# Mutating a minibinder against ribosomal protein bL25

Our target is large ribosomal subunit protein bL25 from Finegoldia magna.

Target sequence: MTNYKLDMQKRDKVGSNAVRKLRVKELIPGVIYGKDFEPINVTVDEKELRKVHLMAGTSSLIDVKVDGEEHTVIIKDVQKHPFKNHYVHVDFKEIKMGEVANFTIPVVLEGRDEIRLQPSVLMQLLDEVEIECLPKNLPNEAAVSVIDMQYGDTFEVKDLDVFKNPDIKVLNDETEAVCSLSEPKEEVIEEDVEEVSADVPTVSETEEEDAE

Starting minibinder: SYRRLLKMNYRRMLRERSREAMQVIGKMEETIELHYELGGNGEFEEEERAFLEKLMAELMKLFQIMARIYRKLMAA

Computed backbone of the complex, before any changes:
Amino acid sequence: MTNYKLDMQKRDKVGSNAVRKLRVKELIPGVIYGKDFEPINVTVDEKELRKVHLMAGTSSLIDVKVDGEEHTVIIKDVQKHPFKNHYVHVDFKEIKMGEVANFTIPVVLEGRDEIRLQPSVLMQLLDEVEIECLPKNLPNEAAVSVIDMQYGDTFEVKDLDVFKNPDIKVLNDETEAVCSLSEPKEEVIEEDVEEVSADVPTVSETEEEDAE
Amino acid sequence: SYRRLLKMNYRRMLRERSREAMQVIGKMEETIELHYELGGNGEFEEEERAFLEKLMAELMKLFQIMARIYRKLMAA
Repeated sequence: MTNYKLDMQKRDKVGSNAVRKLRVKELIPGVIYGKDFEPINVTVDEKELRKVHLMAGTSSLIDVKVDGEEHTVIIKDVQKHPFKNHYVHVDFKEIKMGEVANFTIPVVLEGRDEIRLQPSVLMQLLDEVEIECLPKNLPNEAAVSVIDMQYGDTFEVKDLDVFKNPDIKVLNDETEAVCSLSEPKEEVIEEDVEEVSADVPTVSETEEEDAE
Repeated sequence: SYRRLLKMNYRRMLRERSREAMQVIGKMEETIELHYELGGNGEFEEEERAFLEKLMAELMKLFQIMARIYRKLMAA
């Protein structure tokens, strides 16, 4: 079921200077690694990697060709330049469909715009969860419904739908907080007003209303 | 007071959804840009079309949510 493809080439040159020269040529150094698999140093076109990374993320299978040899991988880690929109290095993990592997998937709070208790502030405390499963059982997300949360509620990893799935082992601590719901306070409201840059539009409108 | 807190809560919610909408728009723009940078001619591949359609659906959902929040903000 993989819909993503990426061509690569083996590279023999390693080290900081060789890697820097690759990035100048819009080629990204990377590694394919796996269990019982000797790591393969690879080179991939930056724009093709960016396209696949944008569409597939870290939780979708990618069919790769390394000098014509086919592998099934996921993007395990991507290193980006902190100030430029450049990829620096990419790690791929080879996936064998019959073996369990570790995956990172996003946490989704279902119904966050439909929470019955209002006014309220929902804080998401965990954005991703690490799981272990067979690739065929890999879900797109870990989810929990927040519609019926009460003030002071905190949902934990054990409340995620994937935690209840016997085919999936969640590696995060089951008591790690995922989200919390609270009643908003005046201090939070004042912080939001300052962020809106109150020098121009807020002051002018307030004076007109008050002057009446 | 209760109405002031509701109004500020709706403003925060609207701001958050706006940021998410802009992120979705950015992903759509990047996907389209990469298509052409990689030699495309505007005939998007199946996976590109599916991804763009998913992003468009997400954006439409966000706009509907933002419209509801806006109406609640103006009524508060």

Every structure and every change in binding here is a computational prediction, unconfirmed by measurement.

## 1. L6→R, E20→V and E45→Y

We begin with three mutations. Binder L6, in the first helix, lies against target P119. Along that helix, E20 forms a salt bridge with target R112, and loop residue E45 forms one with target K51.

In this variant, the predicted interaction is greatly weakened, so the starting design remains the running best. The binder cannot be placed reliably. Losing a nonpolar contact and both acidic partners is plausibly costly, but we cannot divide the blame.

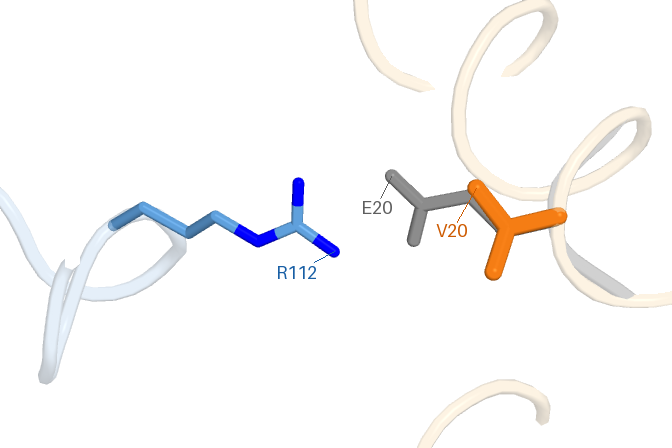
E20→V beside target R112, overlaid on the earlier pose, with the old side chain gray, the new one orange and the target's residues blue. Here and below, any dashes link polar atoms that lie close in one sampled model; a bond that most other predictions lack is treated as absent in the text.

## 2. R12→P

Binder R12 sits in the first helix and only grazes target S120 and V121.

Under R12→P, interaction with the target is expected to be strongly disfavored, and we drop it. No dependable binding geometry emerges. Since the arginine touches so little, I suspect the backbone: proline lacks the amide hydrogen a helix needs and may distort this one.

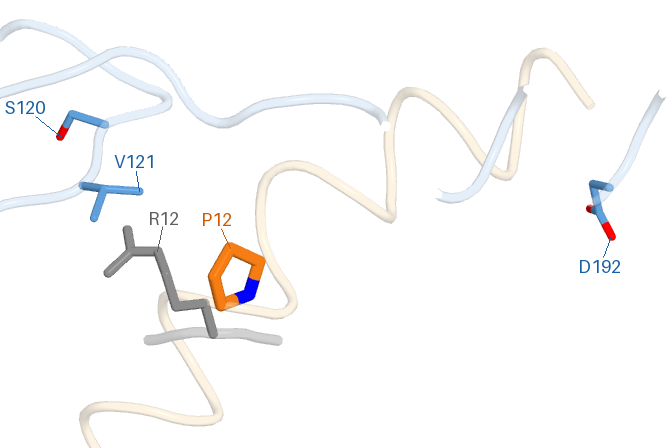
R12→P with target S120, V121 and D192.

## 3. N9→T

One turn earlier, binder N9 hydrogen bonds to target Q118 and the backbone of S120, while resting against P119.

Taken on its own, N9→T appears to disfavor predicted binding heavily, so N9 stays. The variant's placement is uncertain. Threonine is polar too, but its shorter, branched side chain probably cannot reproduce the amide's hydrogen bonds.

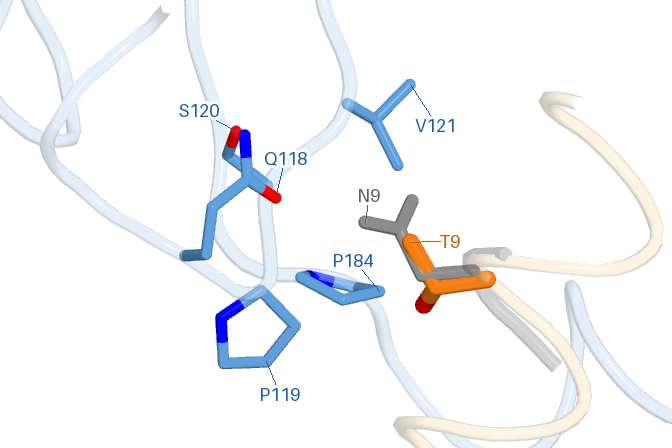
N9→T overlaid on the earlier pose, near target Q118, P119 and S120.

## 4. R15→L and E20→R

Both mutations fall in the binder's first helix. R15 has no lasting contact with the target, while E20 pairs with target R112.

It seems that this pair, placed in the running best, is unfavorable to predicted binding, and we leave it behind. We get no trustworthy complex to inspect. Replacing the acidic partner of R112 with another positive charge is the natural suspect, though R15→L could contribute.

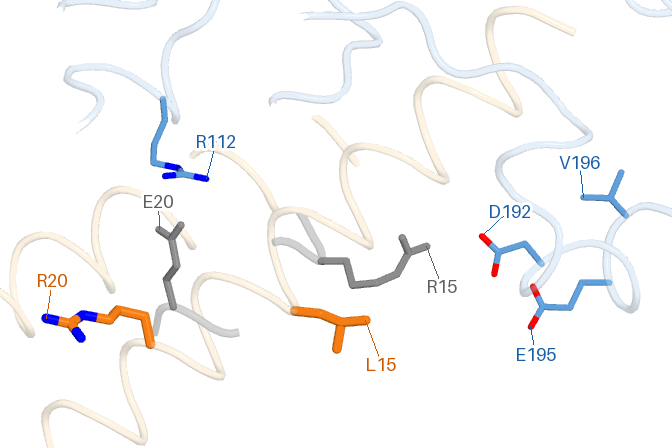
E20→R and R15→L with target R112, D192, E195 and V196.

## 5. R15→N and L34→W

Binder R15 again starts without a steady partner. L34, farther along the first helix, nestles against K47, R50 and K51 on a target helix.

Here is the call: predicted binding is down, and neither mutation is kept. Binder N15 stays unengaged, W34 touches the same residues as leucine, and L5 gains contact with target P119. These contacts do not explain the decline, although tryptophan may be an awkward fit.

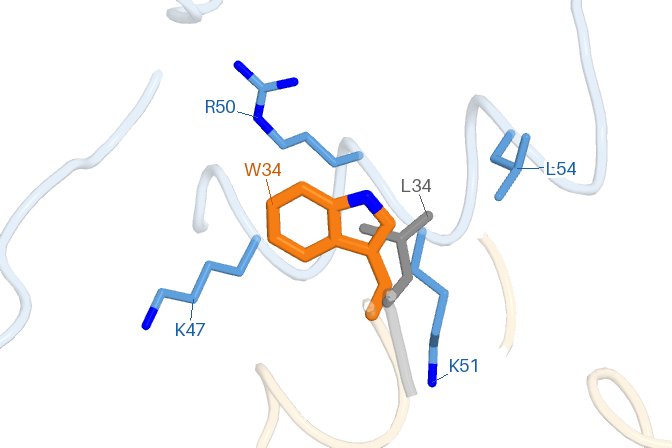
L34→W with target K47, R50, K51 and L54.

## 6. N9→D

We return to binder N9, with its hydrogen bonds to target Q118 and the S120 backbone.

The N9→D variant is predicted to bind far less tightly than the running best, and we discard it. Its position on the target is unresolved. Aspartate keeps nearly the same shape, but adds a charge and cannot donate a side-chain hydrogen bond. Together with threonine, it suggests that this site needs both the amide's reach and its chemistry.

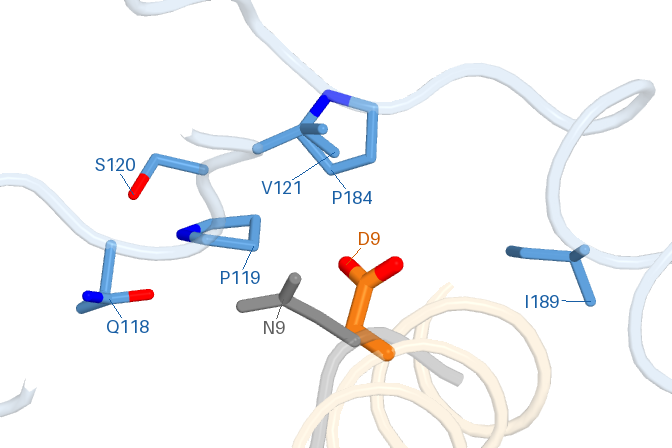
N9→D overlaid on the earlier pose, near target Q118, P119 and S120.

## 7. L6→I and F51→L

Now look at two nonpolar contacts. Binder L6 meets target P119, and binder F51, in the second helix, leans on target L54 and M55.

In this variant, the modelled interaction is weakened, so both original residues stay. No clear docking arrangement is found. Isoleucine moves the branch toward the backbone, and leucine offers less surface than phenylalanine. Either could loosen the fit, even though both remain hydrophobic.

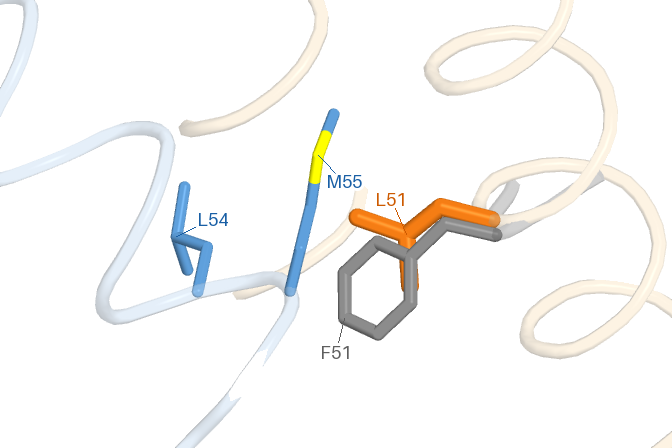
F51→L with target L54 and M55.

## 8. R15→Q

This time binder R15, which has no steady hold on the target, changes alone.

Under R15→Q, the interaction is expected to be essentially unaffected, and the running best stands. Glutamine finds no regular partner either. The arginine looks dispensable, which points toward E20→R and L34→W in variants 4 and 5, without proving either responsible.

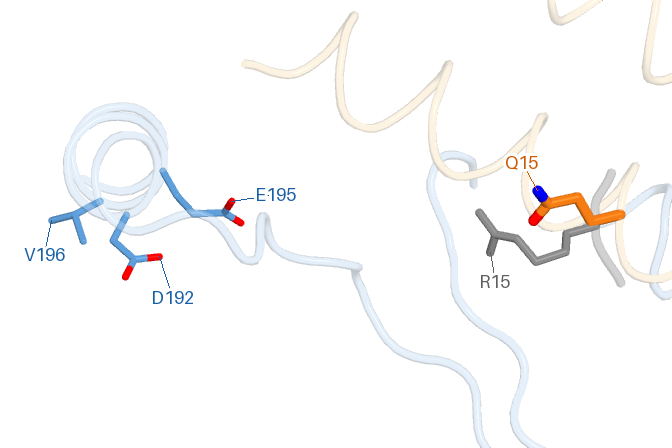
R15→Q with target D192, E195 and V196.

## 9. E43→D and I65→T

Binder E43 lies in the loop between the helices, with no persistent target contact. I65, in the second helix, touches target D113.

Taken as a pair, these mutations appear to favor predicted binding, and the variant becomes the running best. Binder D43 remains unengaged, and T65 still touches target D113. Elsewhere, binder L5 gains contact with target P119, and binder R17 with target R112. A small polar residue may suit an acidic neighbor better than isoleucine, but neither mutation is tested alone.

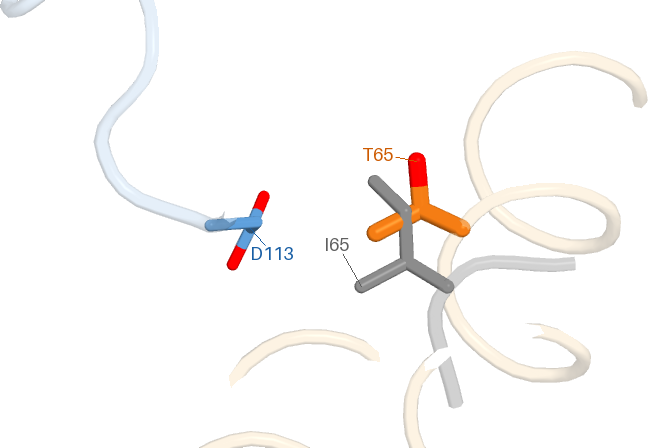
I65→T with target D113.

## 10. R19→A and F63→I

Binder R19 is in the first helix and F63 in the second. Neither consistently touches the target.

It seems that these mutations, placed in the running best, are inconsequential for predicted binding, so we do not adopt them. Neither replacement engages the target, and binder E48 stops packing against target K51. These positions probably tolerate the change because they contribute little to the interface.

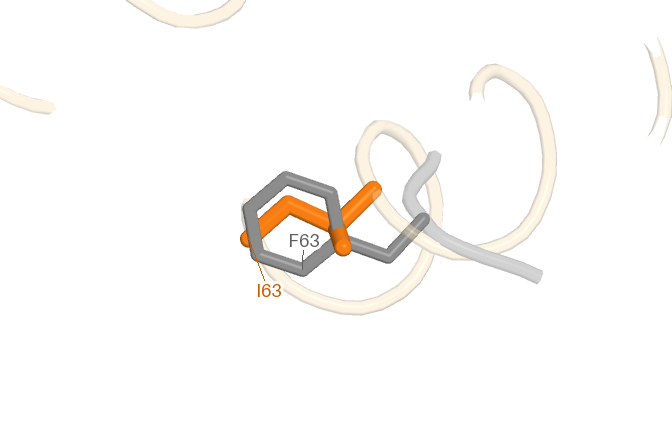
F63→I, with no target residue near enough to draw.

## 11. E20→Q

Here we change only binder E20, the salt-bridge partner of target R112.

The call for E20→Q is that predicted binding is sharply down, so we keep glutamate. Glutamine makes no stable contact, and a salt bridge gained between binder E37 and target K47 does not compensate. Because glutamine is almost the same size, the missing negative charge is the likely cause. That also fits the losses in variants carrying valine or arginine here.

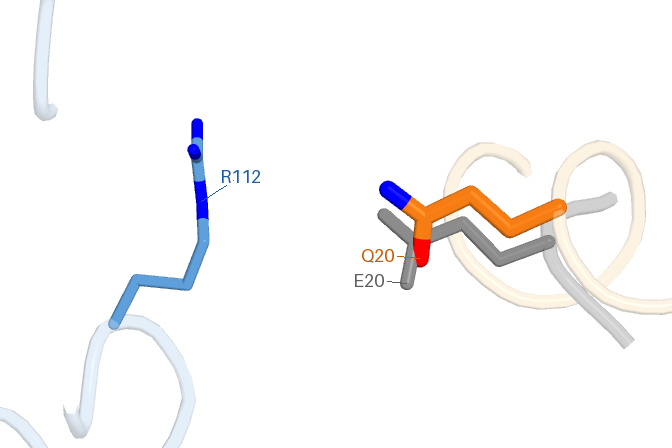
E20→Q with target R112.

## 12. Y2→R and L34→V

At the start of the first helix, binder Y2 rests on target P119. In the running best, binder L34 lies against target R50 and K51.

This variant is predicted to bind much less tightly than the running best, and we set it aside. The complex is too uncertain to read contacts from. Arginine removes a ring that can cover proline, while valine shortens the reach at position 34. Either or both may matter.

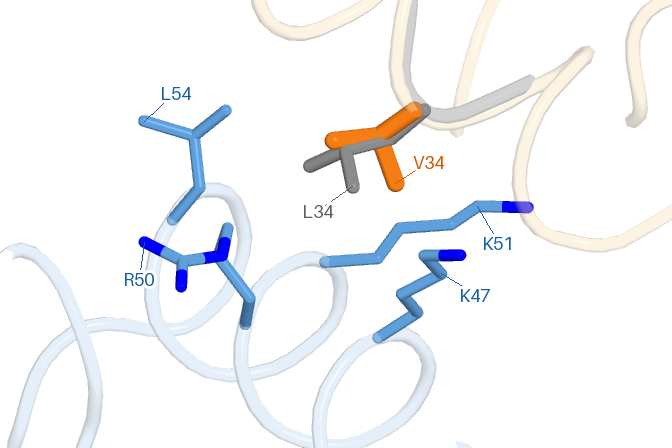
L34→V overlaid on the earlier pose, with target K47, R50, K51 and L54.

## 13. R17→Y, E20→W and L38→R

All three mutations lie in the binder's first helix. R17 forms a salt bridge with target D113 and touches R112 despite their like charges. E20 pairs with target R112, and L38 contacts target K47, E48 and K51.

In this variant, the predicted interaction is severely weakened, and nothing carries forward. The binder has no well-defined placement. Losing the charge at position 20 might be enough, but the variant also removes the partner of target D113 and puts arginine beside target lysines.

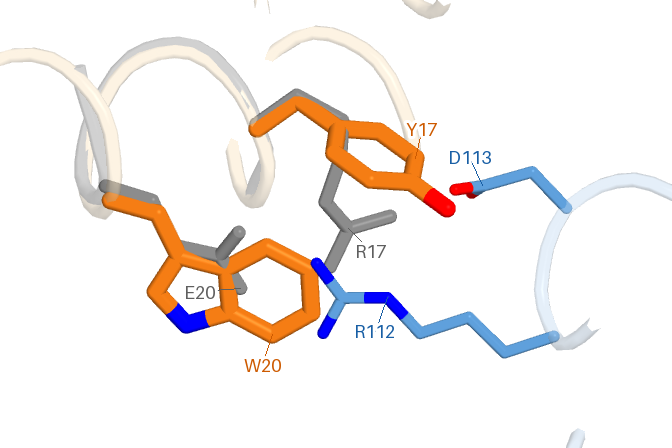
R17→Y and E20→W overlaid on the earlier pose, with target R112 and D113.

## 14. Y2→F, T31→L and D43→E

Binder Y2 covers target P119, while T31, in the first helix, just brushes target L54. Binder D43, which has no regular target contact, returns to the original glutamate.

Under these mutations, interaction with the target is expected to be favored, and we have a new running best. Binder F2 retains the P119 contact, E43 stays unengaged, and L31 reaches target K51, L54 and M55. Binder M8 loses contact with target I189. Leucine filling out a hydrophobic patch is an attractive explanation, though the gain belongs to the whole set.

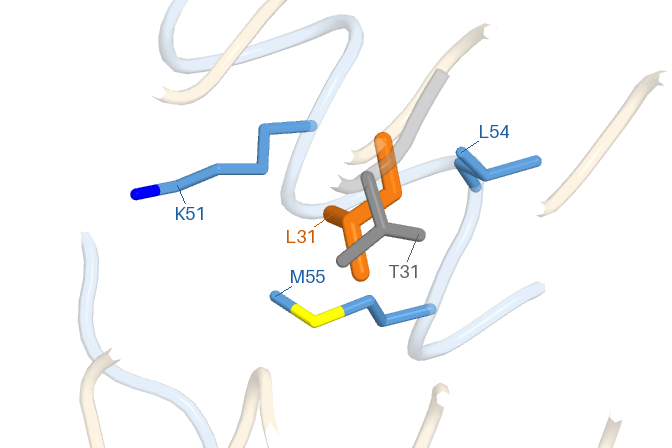
T31→L with target K51, L54 and M55.

## 15. S1→L

At the binder's N terminus, S1 has only marginal contact with target E186 in the running best.

Taken on its own, S1→L appears neutral for predicted binding, so serine stays. Leucine picks up target V188, while binder L5 loses target E186. These changes may offset each other, or a contact at the chain's tip may simply count for little.

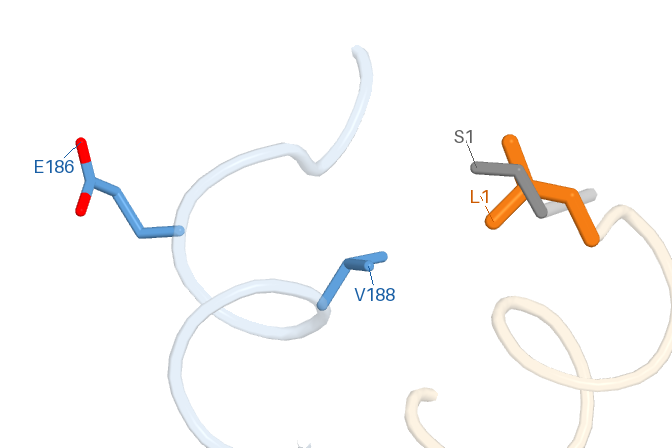
S1→L with target E186 and V188.

## 16. E47→V

Binder E47, in the second helix, sits against Y4 on a target strand.

It seems that E47→V, placed in the running best, is favorable to predicted binding, and we keep it. Valine preserves the Y4 contact, and binder E48 now also touches target M55. A compact nonpolar side chain probably suits the aromatic ring better than a carboxylate does.

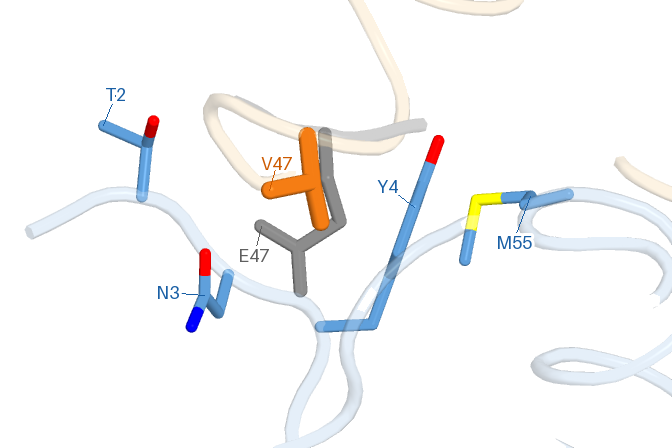
E47→V with target T2, N3, Y4 and M55.

## What this target wants

The best design overall carries Y2→F, T31→L, E47→V and I65→T. It is predicted to bind far better than the start, with a confidently modelled interface.

Final sequence: SFRRLLKMNYRRMLRERSREAMQVIGKMEELIELHYELGGNGEFEEVERAFLEKLMAELMKLFQTMARIYRKLMAA

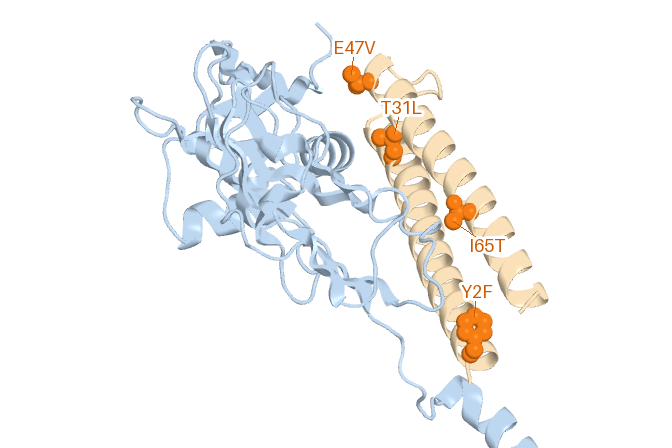
The final complex, with the target pale blue, the binder pale orange and side chains that differ from the start as orange spheres.

Around the target's Q118–S120 loop, the predictions favor an amide at binder position 9, with nonpolar F2, L5 and L6 covering target P119. Near target R112 and D113, they favor an acid at binder position 20. The best design also has R17 and the small polar T65 there, though neither is tested alone.

Against the target helix spanning K47 to M55, the favored design presents L31, L34, L38 and F51, with binder E48 pairing with target K51. Next to target Y4, valine is preferred to glutamate at binder position 47.

The predictions argue most clearly against replacing binder N9, removing the charge of E20 or putting proline at position 12. Resizing L34 or F51 and replacing L6 also look risky, on evidence from combined mutations. The neutral changes at binder positions 1, 15, 19 and 63 suggest some freedom there, but offer no predicted gain.